Q: The target is 3-aminobutyryl-CoA ammonia lyase from Eubacteriales: MSEQSVTFRYRMSDRDVFYGGGVVNGARSITLANEAANRLMAKVFQNTGHCIEVRKVRLYEPCFAGDYMEFMARVRKMEGNRAVLEVRSFKIIEVPENPPYPSSIDVLPEPLLSTVVQFVYETY

The starting binder is a nanobody, numbered sequentially along its chain: EVQLVESGGGLVQAGGSLRLSCVASGITVSSSPLAWYRQPPGNERDWVATISGNFTVYADSVKGRFTVSRDNAKNTLYLQMNSLEPEDTATYYCWDIKNRIWGQGTLVTVSS

Here is the predicted structure of the unmutated complex.
């Protein structure tokens, strides 16, 4: 049987920044986390169901335009016909603060936890 | 009418193994999202595992020790339980997620 998780990577761009200073809005990070949750629902149940609750949102490391993020979704538990999914996001590559070239990046030695969210979906 | 009948429970020593069966009628096990739950004495039912399509998901407490499988010819869902611990003592139920039907349960007792 296959792994019960979904992982995808996303490069934050200027379009993900809604305010000055280059910081990605936390709401955008939650939106991307929900995309991972929808994918996991489709993978496990072949039915995205519908999200009825968002819980336990924690925002740790901020993201900036140019950062590469990894989103990982897993089933935390089942409650009857409801699935509790947990999505974690990590910063894995960042643009250095003073890049010697416009395309410079730093691969982080350890992924930095950025967002944790639980989504509750009704399956059927 | 959907019916689920569990069997295979019993008394086993810690570290031992058991295989539970859930024989289904009124549904096709190979195409139905199904789950195992357990109810420890004096406690609420806890989720154990779910199988849907080609995927399985397990509660953290049983991951690596329990395995769900199917026998399509017998229309039966299995739960292979290895490395049993006294905390695994419970009545085990199979659950039809779509139709919301429980089986009658089968008791597993793990002695130390």
């Amino acid at each position: 049987m296959s792994e019960q998780s979904v992982t995808f990577r996303y490069r934050m761009s200027d379009r993900d920044v809604f305010y000055g200073g280059g910081v990605v809005n936390g709401a955008r990070s939650i939106t991307l986390a929900n995309e991972a949750a929808n994918r996991l629902m489709a993978k496990v149940f072949q039915n995205t169901g519908h999200c009825i609750e968002v819980r336990k949102v924690r925002l740790y490391e901020p993201c900036f335009a140019g950062d590469y993020m990894e989103f990982m979704a897993r089933v935390r538990k089942m409650e009857g016909n409801r699935a509790v999914l947990e999505v974690r996001s990590f910063k894995i590559i960042e643009v250095p603060e003073n890049p010697p070239y416009p395309s410079s990046i730093d691969v982080l030695p350890e992924p930095l936890l950025s967002t944790v969210v639980q989504f509750v979906y009704e399956t059927y | 009418e959907v019916q689920l009948v569990e069997s295979g429970g019993g008394l086993v020593q810690a570290g031992g193994s058991l295989r539970l069966s859930c024989v289904a009628s009124g549904i096709t096990v190979s195409s139905s999202p199904l789950a195992w739950y357990r109810q420890p004495p004096g406690n609420e039912r806890d989720w154990v595992a779910t199988i849907s399509g080609n995927f399985t998901v397990y509660a953290d407490s049983v991951k690596g020790r329990f395995t769900v499988s199917r026998d399509n010819a017998k229309n039966t869902l299995y739960l292979q339980m290895n490395s049993l611990e006294p905390e695994d003592t419970a009545t085990y139920y199979c659950w039809d997620i779509k139709n919301r039907i429980w089986g009658q349960g089968t008791l597993v007792t793990v002695s130390s």

A: All structures and outcomes here are computed, not measured by experiment.

Q: Binder V57 in CDR2 rests against target Q4 and V75. Binder R100 in CDR3 touches target N81 and hydrogen-bonds to the Y124 backbone. With V57→N and R100→Y, is the binder predicted to become less sticky?

A: Yes, far less sticky in the prediction. No reliable bound arrangement emerges. Losing a nonpolar contact or arginine's hydrogen bond could each be responsible.

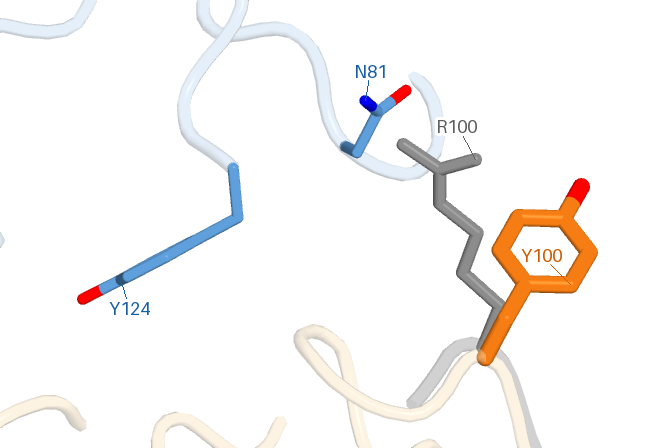
Binder R100→Y laid onto the starting pose near target N81 and Y124, with the old side chain gray, the new orange and target residues blue. Only one of the repeated predictions is pictured each time, with dashes for its possible hydrogen bonds; only those that persist from model to model count as bonds in the text.

Q: Binder P33 in CDR1 touches target Y124, while S52 in CDR2 contacts target V44 and hydrogen-bonds to its backbone. Would P33→L with S52→V be expected to raise or lower binding?

A: Lower it sharply, by prediction. The binder's placement becomes uncertain. Valine lacks serine's bonding hydroxyl, and leucine may alter the loop's shape.

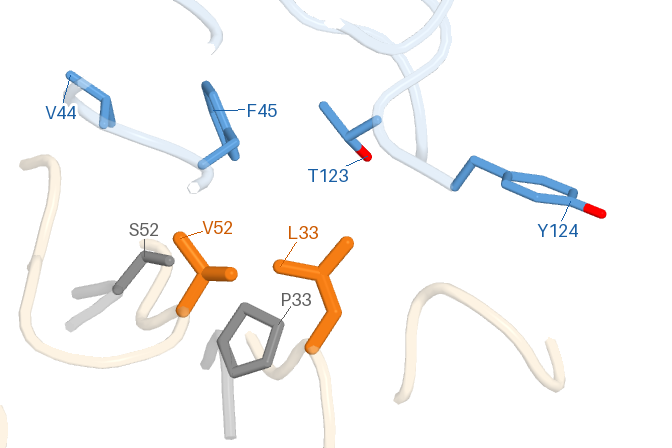
Binder S52→V and P33→L near target V44, F45, T123 and Y124.

Q: Binder F55 in CDR2 lies against target S2, K43 and V44. How would you characterise the impact of F55→D plus S52→W on the bound state?

A: The modelled bound state is greatly destabilised. No convincing fit is found, perhaps because aspartate puts charge on a nonpolar contact, or because tryptophan overfills serine's space.

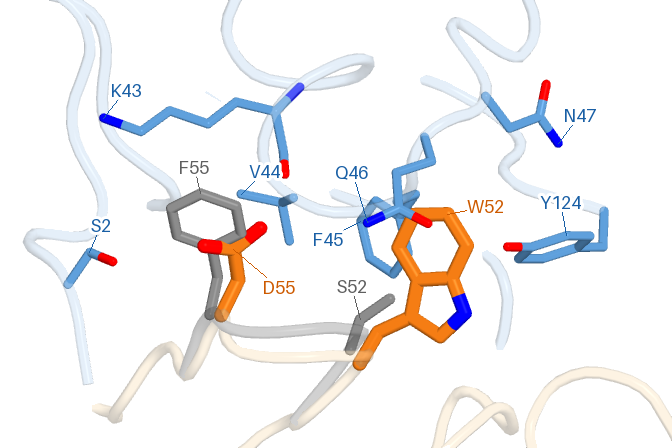
Binder F55→D and S52→W laid onto the starting pose near target K43, V44 and F45.

Q: Those positions change again in a variant with S52→K, F55→Y and R100→H. Does the model make this binder less sticky?

A: Yes, it predicts a large loss, with no dependable pose. Lysine adds length and charge, tyrosine adds a hydroxyl, and histidine shortens the reach, but their effects can't be separated.

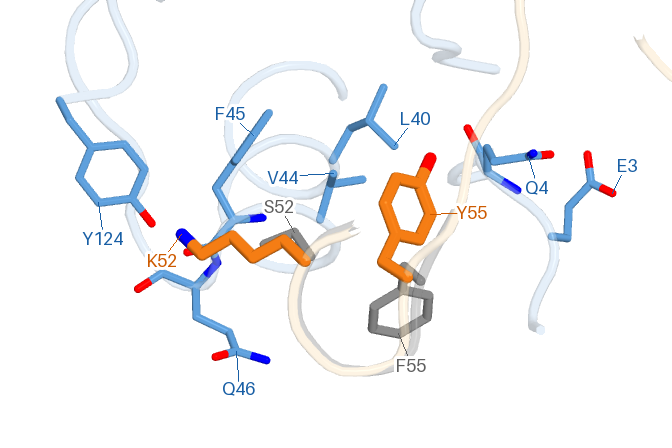
Binder F55→Y and S52→K laid onto the starting pose near target Q4, L40, V44 and Q46.

Q: Binder N54 in CDR2 only grazes target M1 and S2. Should N54→D, with P33→S beside target Y124, raise or lower predicted binding?

A: Predicted binding drops, and the pose is uncertain. Losing proline's rigid ring may matter, as may the added negative charge.

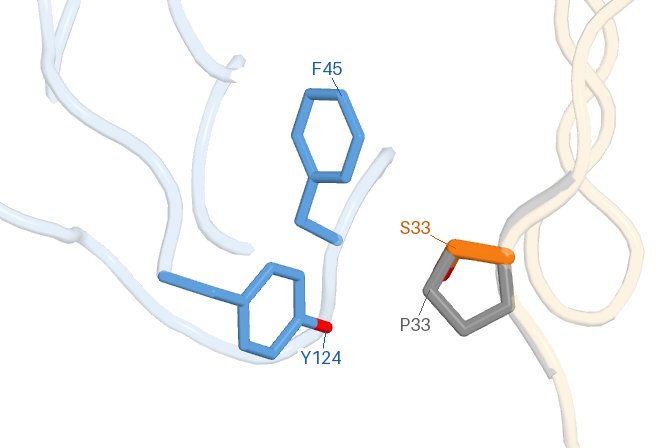
Binder P33→S laid onto the starting pose near target F45 and Y124.

Q: In CDR2, binder T56 hydrogen-bonds through its backbone to target Q4, which binder Y58 just brushes. What do T56→Q and Y58→I do to the bound state?

A: The computed bound state is stabilised, and this variant becomes the current lead. Binder Q56 touches and hydrogen-bonds to target S2, and its backbone pairs with that of E3. Binder I58 makes no lasting contact. A better hold on the target's N-terminus is a plausible reason, though neither change is isolated.

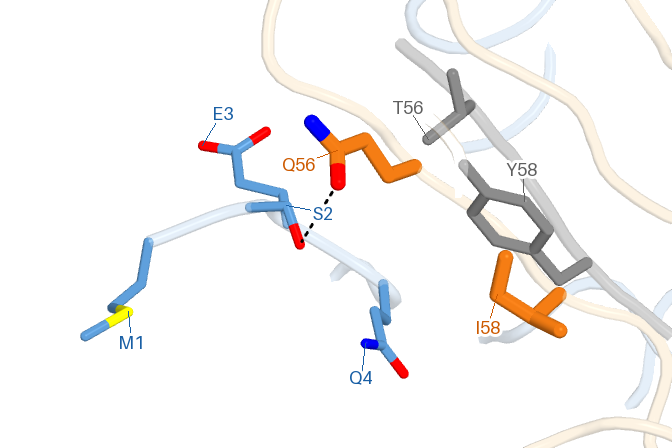
Binder T56→Q and Y58→I near target M1, S2, E3 and Q4.

Q: Binder G53 in CDR2 has no steady partner, Q56 holds target S2 and E3, and I97 in CDR3 touches target F45 and Y124. With G53→K, Q56→A and I97→W, is the binder predicted to be less sticky?

A: No, it is predicted to be stickier, and all three changes join the current lead. Binder W97 keeps both contacts and adds target M78. Binder A56 touches target M1 and makes backbone hydrogen bonds with Q4, while binder K53 only skims target Q46.

Elsewhere, binder T50 and V57 gain contact with target V44, and binder I51 with target M1. Binder Y37 loses its hydrogen bond to target G80, and binder F55 its contact with target E3. The broad tryptophan ring may cover the nonpolar patch better, and alanine may let CDR2 sit closer, but the credit belongs to the set.

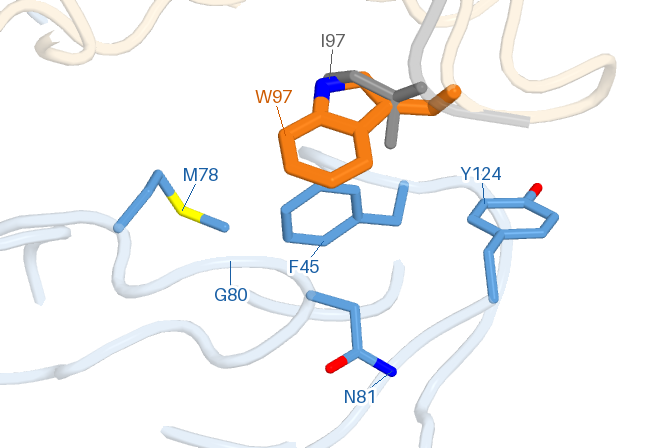
Binder I97→W near target F45, M78, G80, N81 and Y124.

Q: Binder F55 now nestles among target Q4, S5, V6, L40, K43 and V44, and binder I58 touches target S2 and E3. Relative to the current lead, would F55→D with I58→L be expected to raise or lower binding?

A: A steep fall is expected, with no credible docking. Burying aspartate among nonpolar side chains is probably costly, although leucine could contribute.

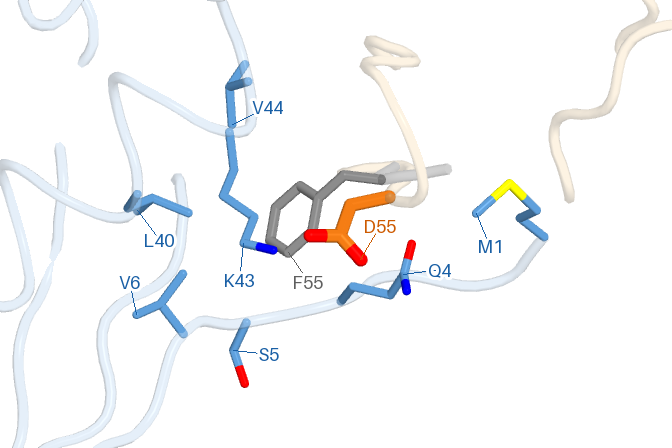
Binder F55→D laid onto the lead's pose near target V6, L40, K43 and V44.

Q: How does F55→T alone, in that same pocket, affect the bound state?

A: It is strongly destabilised in the model, which no longer places the binder reliably. Threonine is uncharged, so the pocket seems to need the ring's bulk and nonpolar surface.

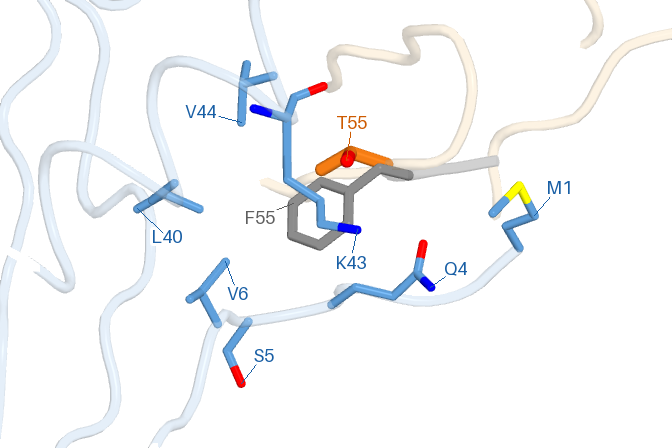
Binder F55→T laid onto the lead's pose near target V6, L40, K43 and V44.

Q: Binder V57 now sits against target V44 and V75. Does V57→I make the modelled binder less sticky?

A: Yes, much less, by prediction. No clear pose remains. Isoleucine is also nonpolar and branched, which suggests there is no room for an extra carbon.

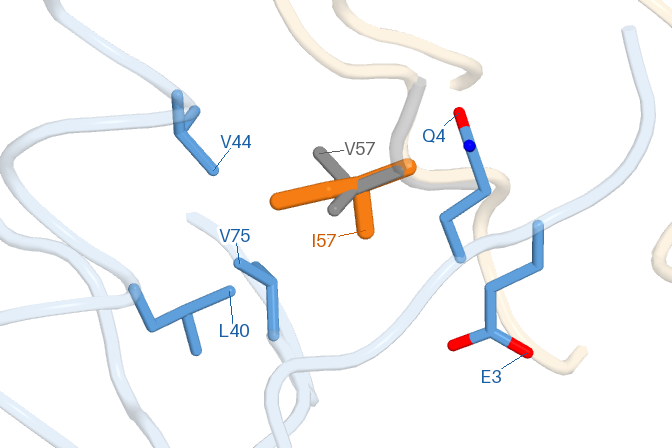
Binder V57→I laid onto the lead's pose near target L40, V44 and V75.

Q: Would V57→A, a smaller side chain against those target valines, be expected to raise or lower binding?

A: Lower it greatly, the model says, again leaving the placement unresolved. Alanine is probably too short to fill the space.

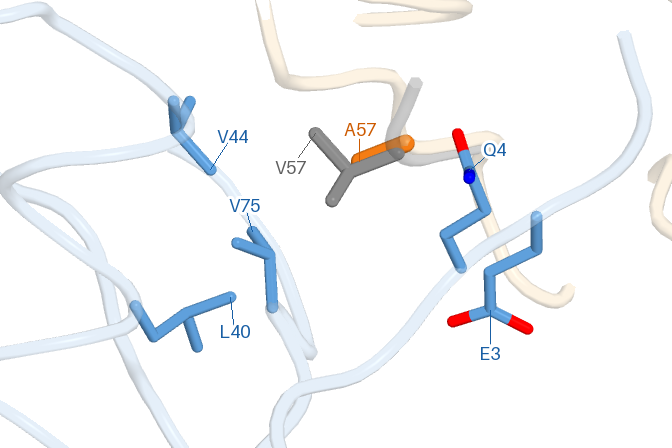
Binder V57→A laid onto the lead's pose near target L40, V44 and V75.

Q: Binder A56 touches target M1 and bonds through its backbone to Q4. What is the impact of A56→I on the bound state?

A: The predicted complex is heavily destabilised. Binder I56 merely brushes target Q4, without the hydrogen bonds. Binder I51 also loses target M1, binder S52 its hydrogen bond to target Q46, and binder F55 its contact with target V6. Branching beside the backbone may push the target's N-terminus away.

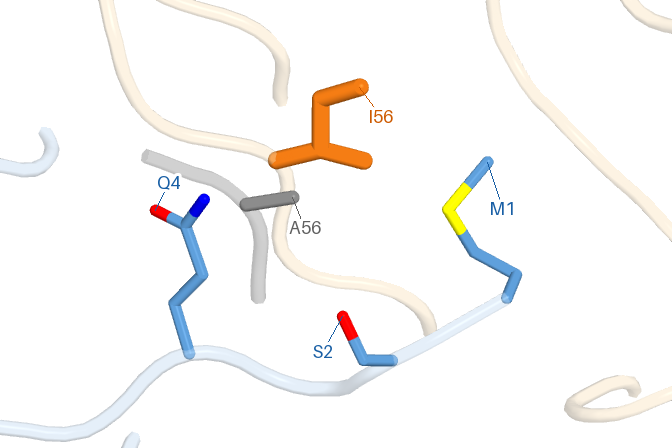
Binder A56→I near target M1, S2 and Q4.

Q: Binder I51 in CDR2 also leans on target M1. With I51→T and A56→I together, is the binder predicted to be less sticky?

A: Yes, predicted stickiness is far below the current lead's. Binder T51 scarcely reaches target V44, and binder I56 rests on target S2. Binder S52 loses its bond to target Q46, and binder I58 loses target S2 and E3. A smaller residue at 51 apparently doesn't compensate for isoleucine at 56.

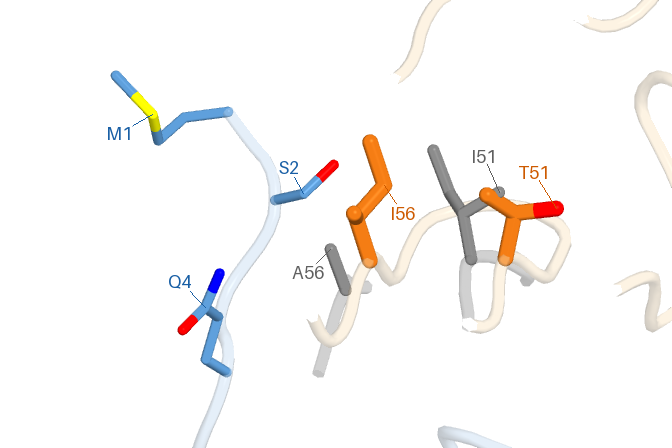
Binder A56→I and I51→T near target M1, S2 and Q4.

Q: Back against target V44 and V75, should binder V57→T raise or lower predicted binding?

A: Lower it by a wide margin, in the prediction, with no trustworthy pose. Threonine has nearly valine's shape but replaces a methyl with a hydroxyl. Alongside the other changes here, that suggests both size and nonpolar character matter.

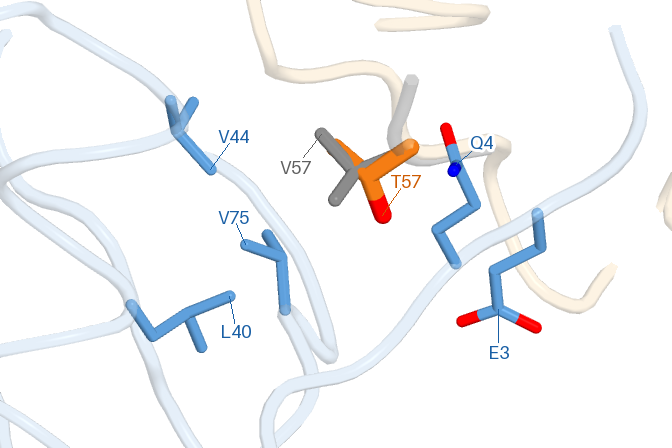
Binder V57→T laid onto the lead's pose near target L40, V44 and V75.

Q: Binder K53 skims target Q46, A56 holds target M1 and Q4, and R100 bonds to the target's Y124 backbone. How would you characterise the bound state with K53→H, A56→N and R100→Y?

A: Severely destabilised, as computed, and too uncertain to show contacts. Crowding at 56 or losing arginine's bond could explain it.

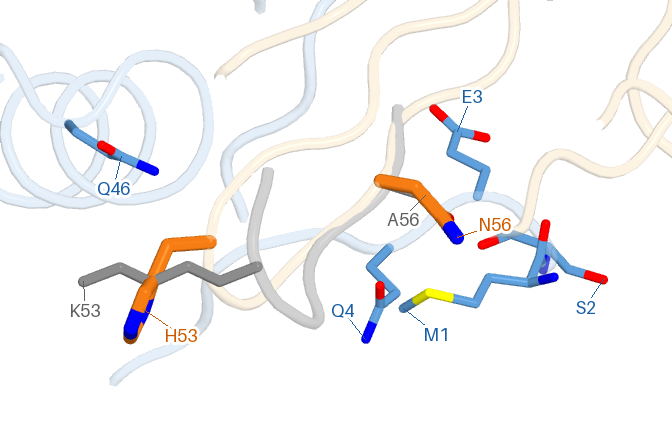
Binder A56→N and K53→H laid onto the lead's pose near target M1, Q4 and Q46.

Q: Take F55→H in the pocket by target V44, A56→R by target M1, and R100→L by target Y124. Does the modelled binder become less sticky?

A: Yes, far less in the model, which settles on no pose. Histidine is more polar than phenylalanine, arginine is much bulkier than alanine, and leucine's side chain cannot hydrogen-bond. Any of these might contribute.

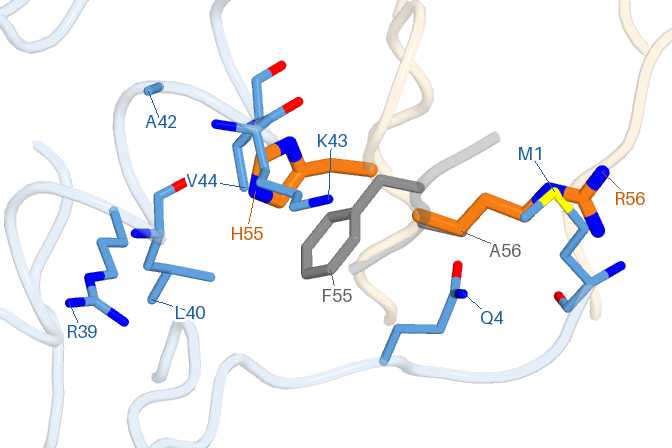
Binder F55→H and A56→R laid onto the lead's pose near target M1, Q4, L40 and V44.

Q: Binder L34 in CDR1 has no steady contact with the target. Would L34→M be expected to raise or lower binding?

A: Raise it, by prediction, so this variant becomes the current lead. Binder M34 has no steady target contact either, so the contacts don't explain the gain.

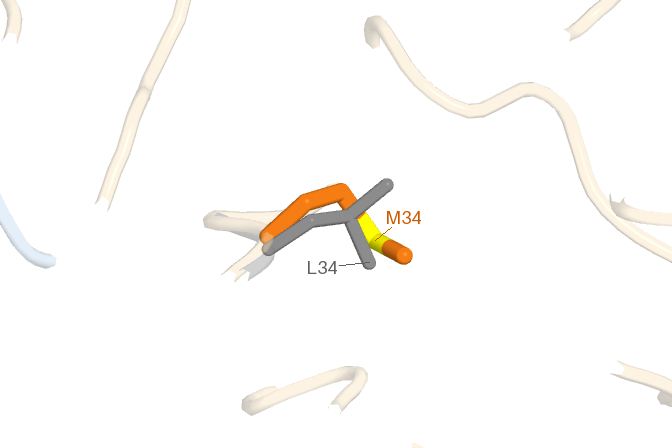
Binder L34→M, with no target residue close enough to draw.

Q: Binder S32, also in CDR1, lightly touches target Q46. What does S32→G do to the bound state?

A: The modelled bound state is destabilised. Binder G32 has no lasting contact, and binder P33 loses target Q46. Binder T50 trades target V44 for M78, and binder W97 trades target Y124 for G80. Glycine's flexibility may let the loop and its neighbours shift.

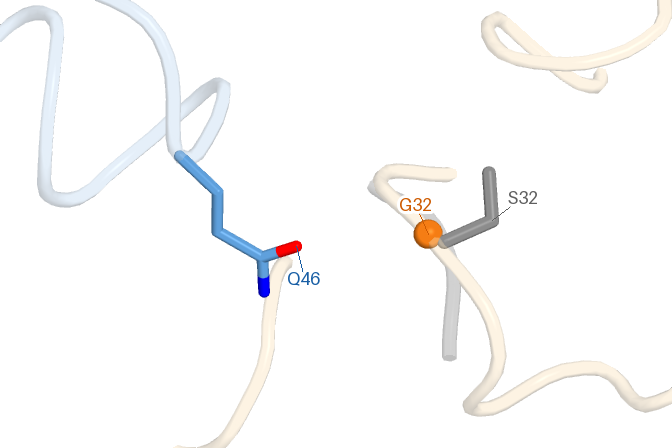
Binder S32→G near target Q46.

Q: Binder R100 still hydrogen-bonds to the backbone of target Y124. With R100→Y alone, is the binder predicted to be less sticky?

A: Yes, a large loss is predicted, and no reliable complex appears. Arginine's long, positive side chain probably suits the backbone oxygens at the end of the target chain in a way tyrosine cannot.

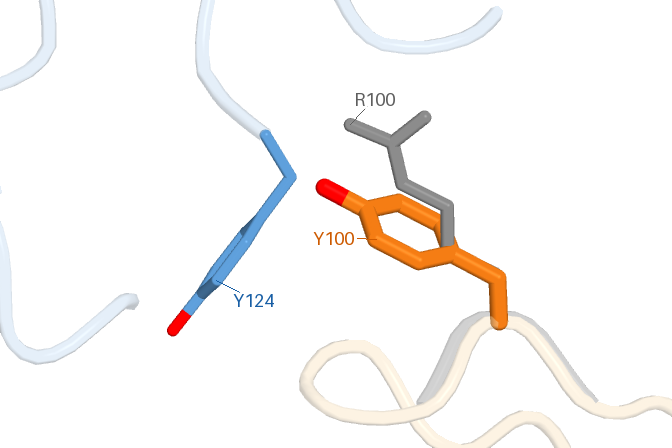
Binder R100→Y laid onto the lead's pose near target Y124.

Q: Which design is best overall?

A: The one carrying L34→M, G53→K, T56→A, Y58→I and I97→W. Its interface is confidently modelled, and it is predicted to bind far better than the start: EVQLVESGGGLVQAGGSLRLSCVASGITVSSSPMAWYRQPPGNERDWVATISKNFAVIADSVKGRFTVSRDNAKNTLYLQMNSLEPEDTATYYCWDWKNRIWGQGTLVTVSS

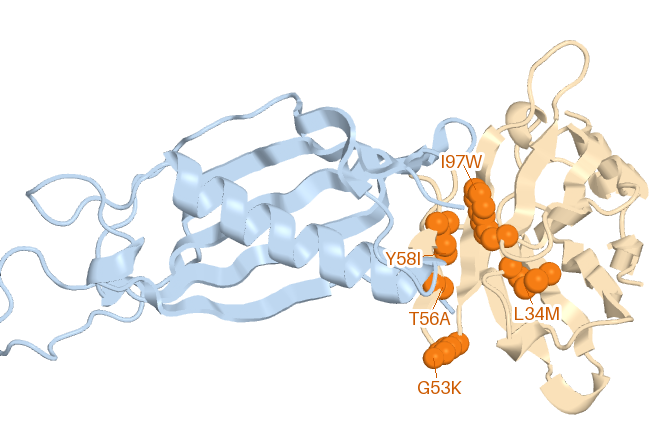
The whole final complex, with the target pale blue, the binder pale orange and side chains that differ from the start as orange spheres.

Q: What does this target want from a binder?

A: The predictions favor a closely fitted CDR2. That means phenylalanine at binder 55 among target V6, L40, K43 and V44, valine at 57 against target V44 and V75, and alanine at 56, with its backbone bonded to target Q4. Serine at binder 52 hydrogen-bonds to target Q46 and the K43 backbone, though it is never changed alone.

In CDR3, they favor arginine at 100 for the target's Y124 backbone. Tryptophan at binder 97 covers target F45, M78, N81 and Y124, but its benefit appears only in combination. In CDR1, they favor methionine at 34 and keeping S32 and probably P33. The binder's framework adds contacts that no variant tests, including W47 on target V75, K77 and M78, and salt bridges from D60 to target R74 and R76.

They disfavor small or polar replacements at binder 55, isoleucine at 56, even modest shifts in size or polarity at 57, glycine at 32, and giving up arginine at 100.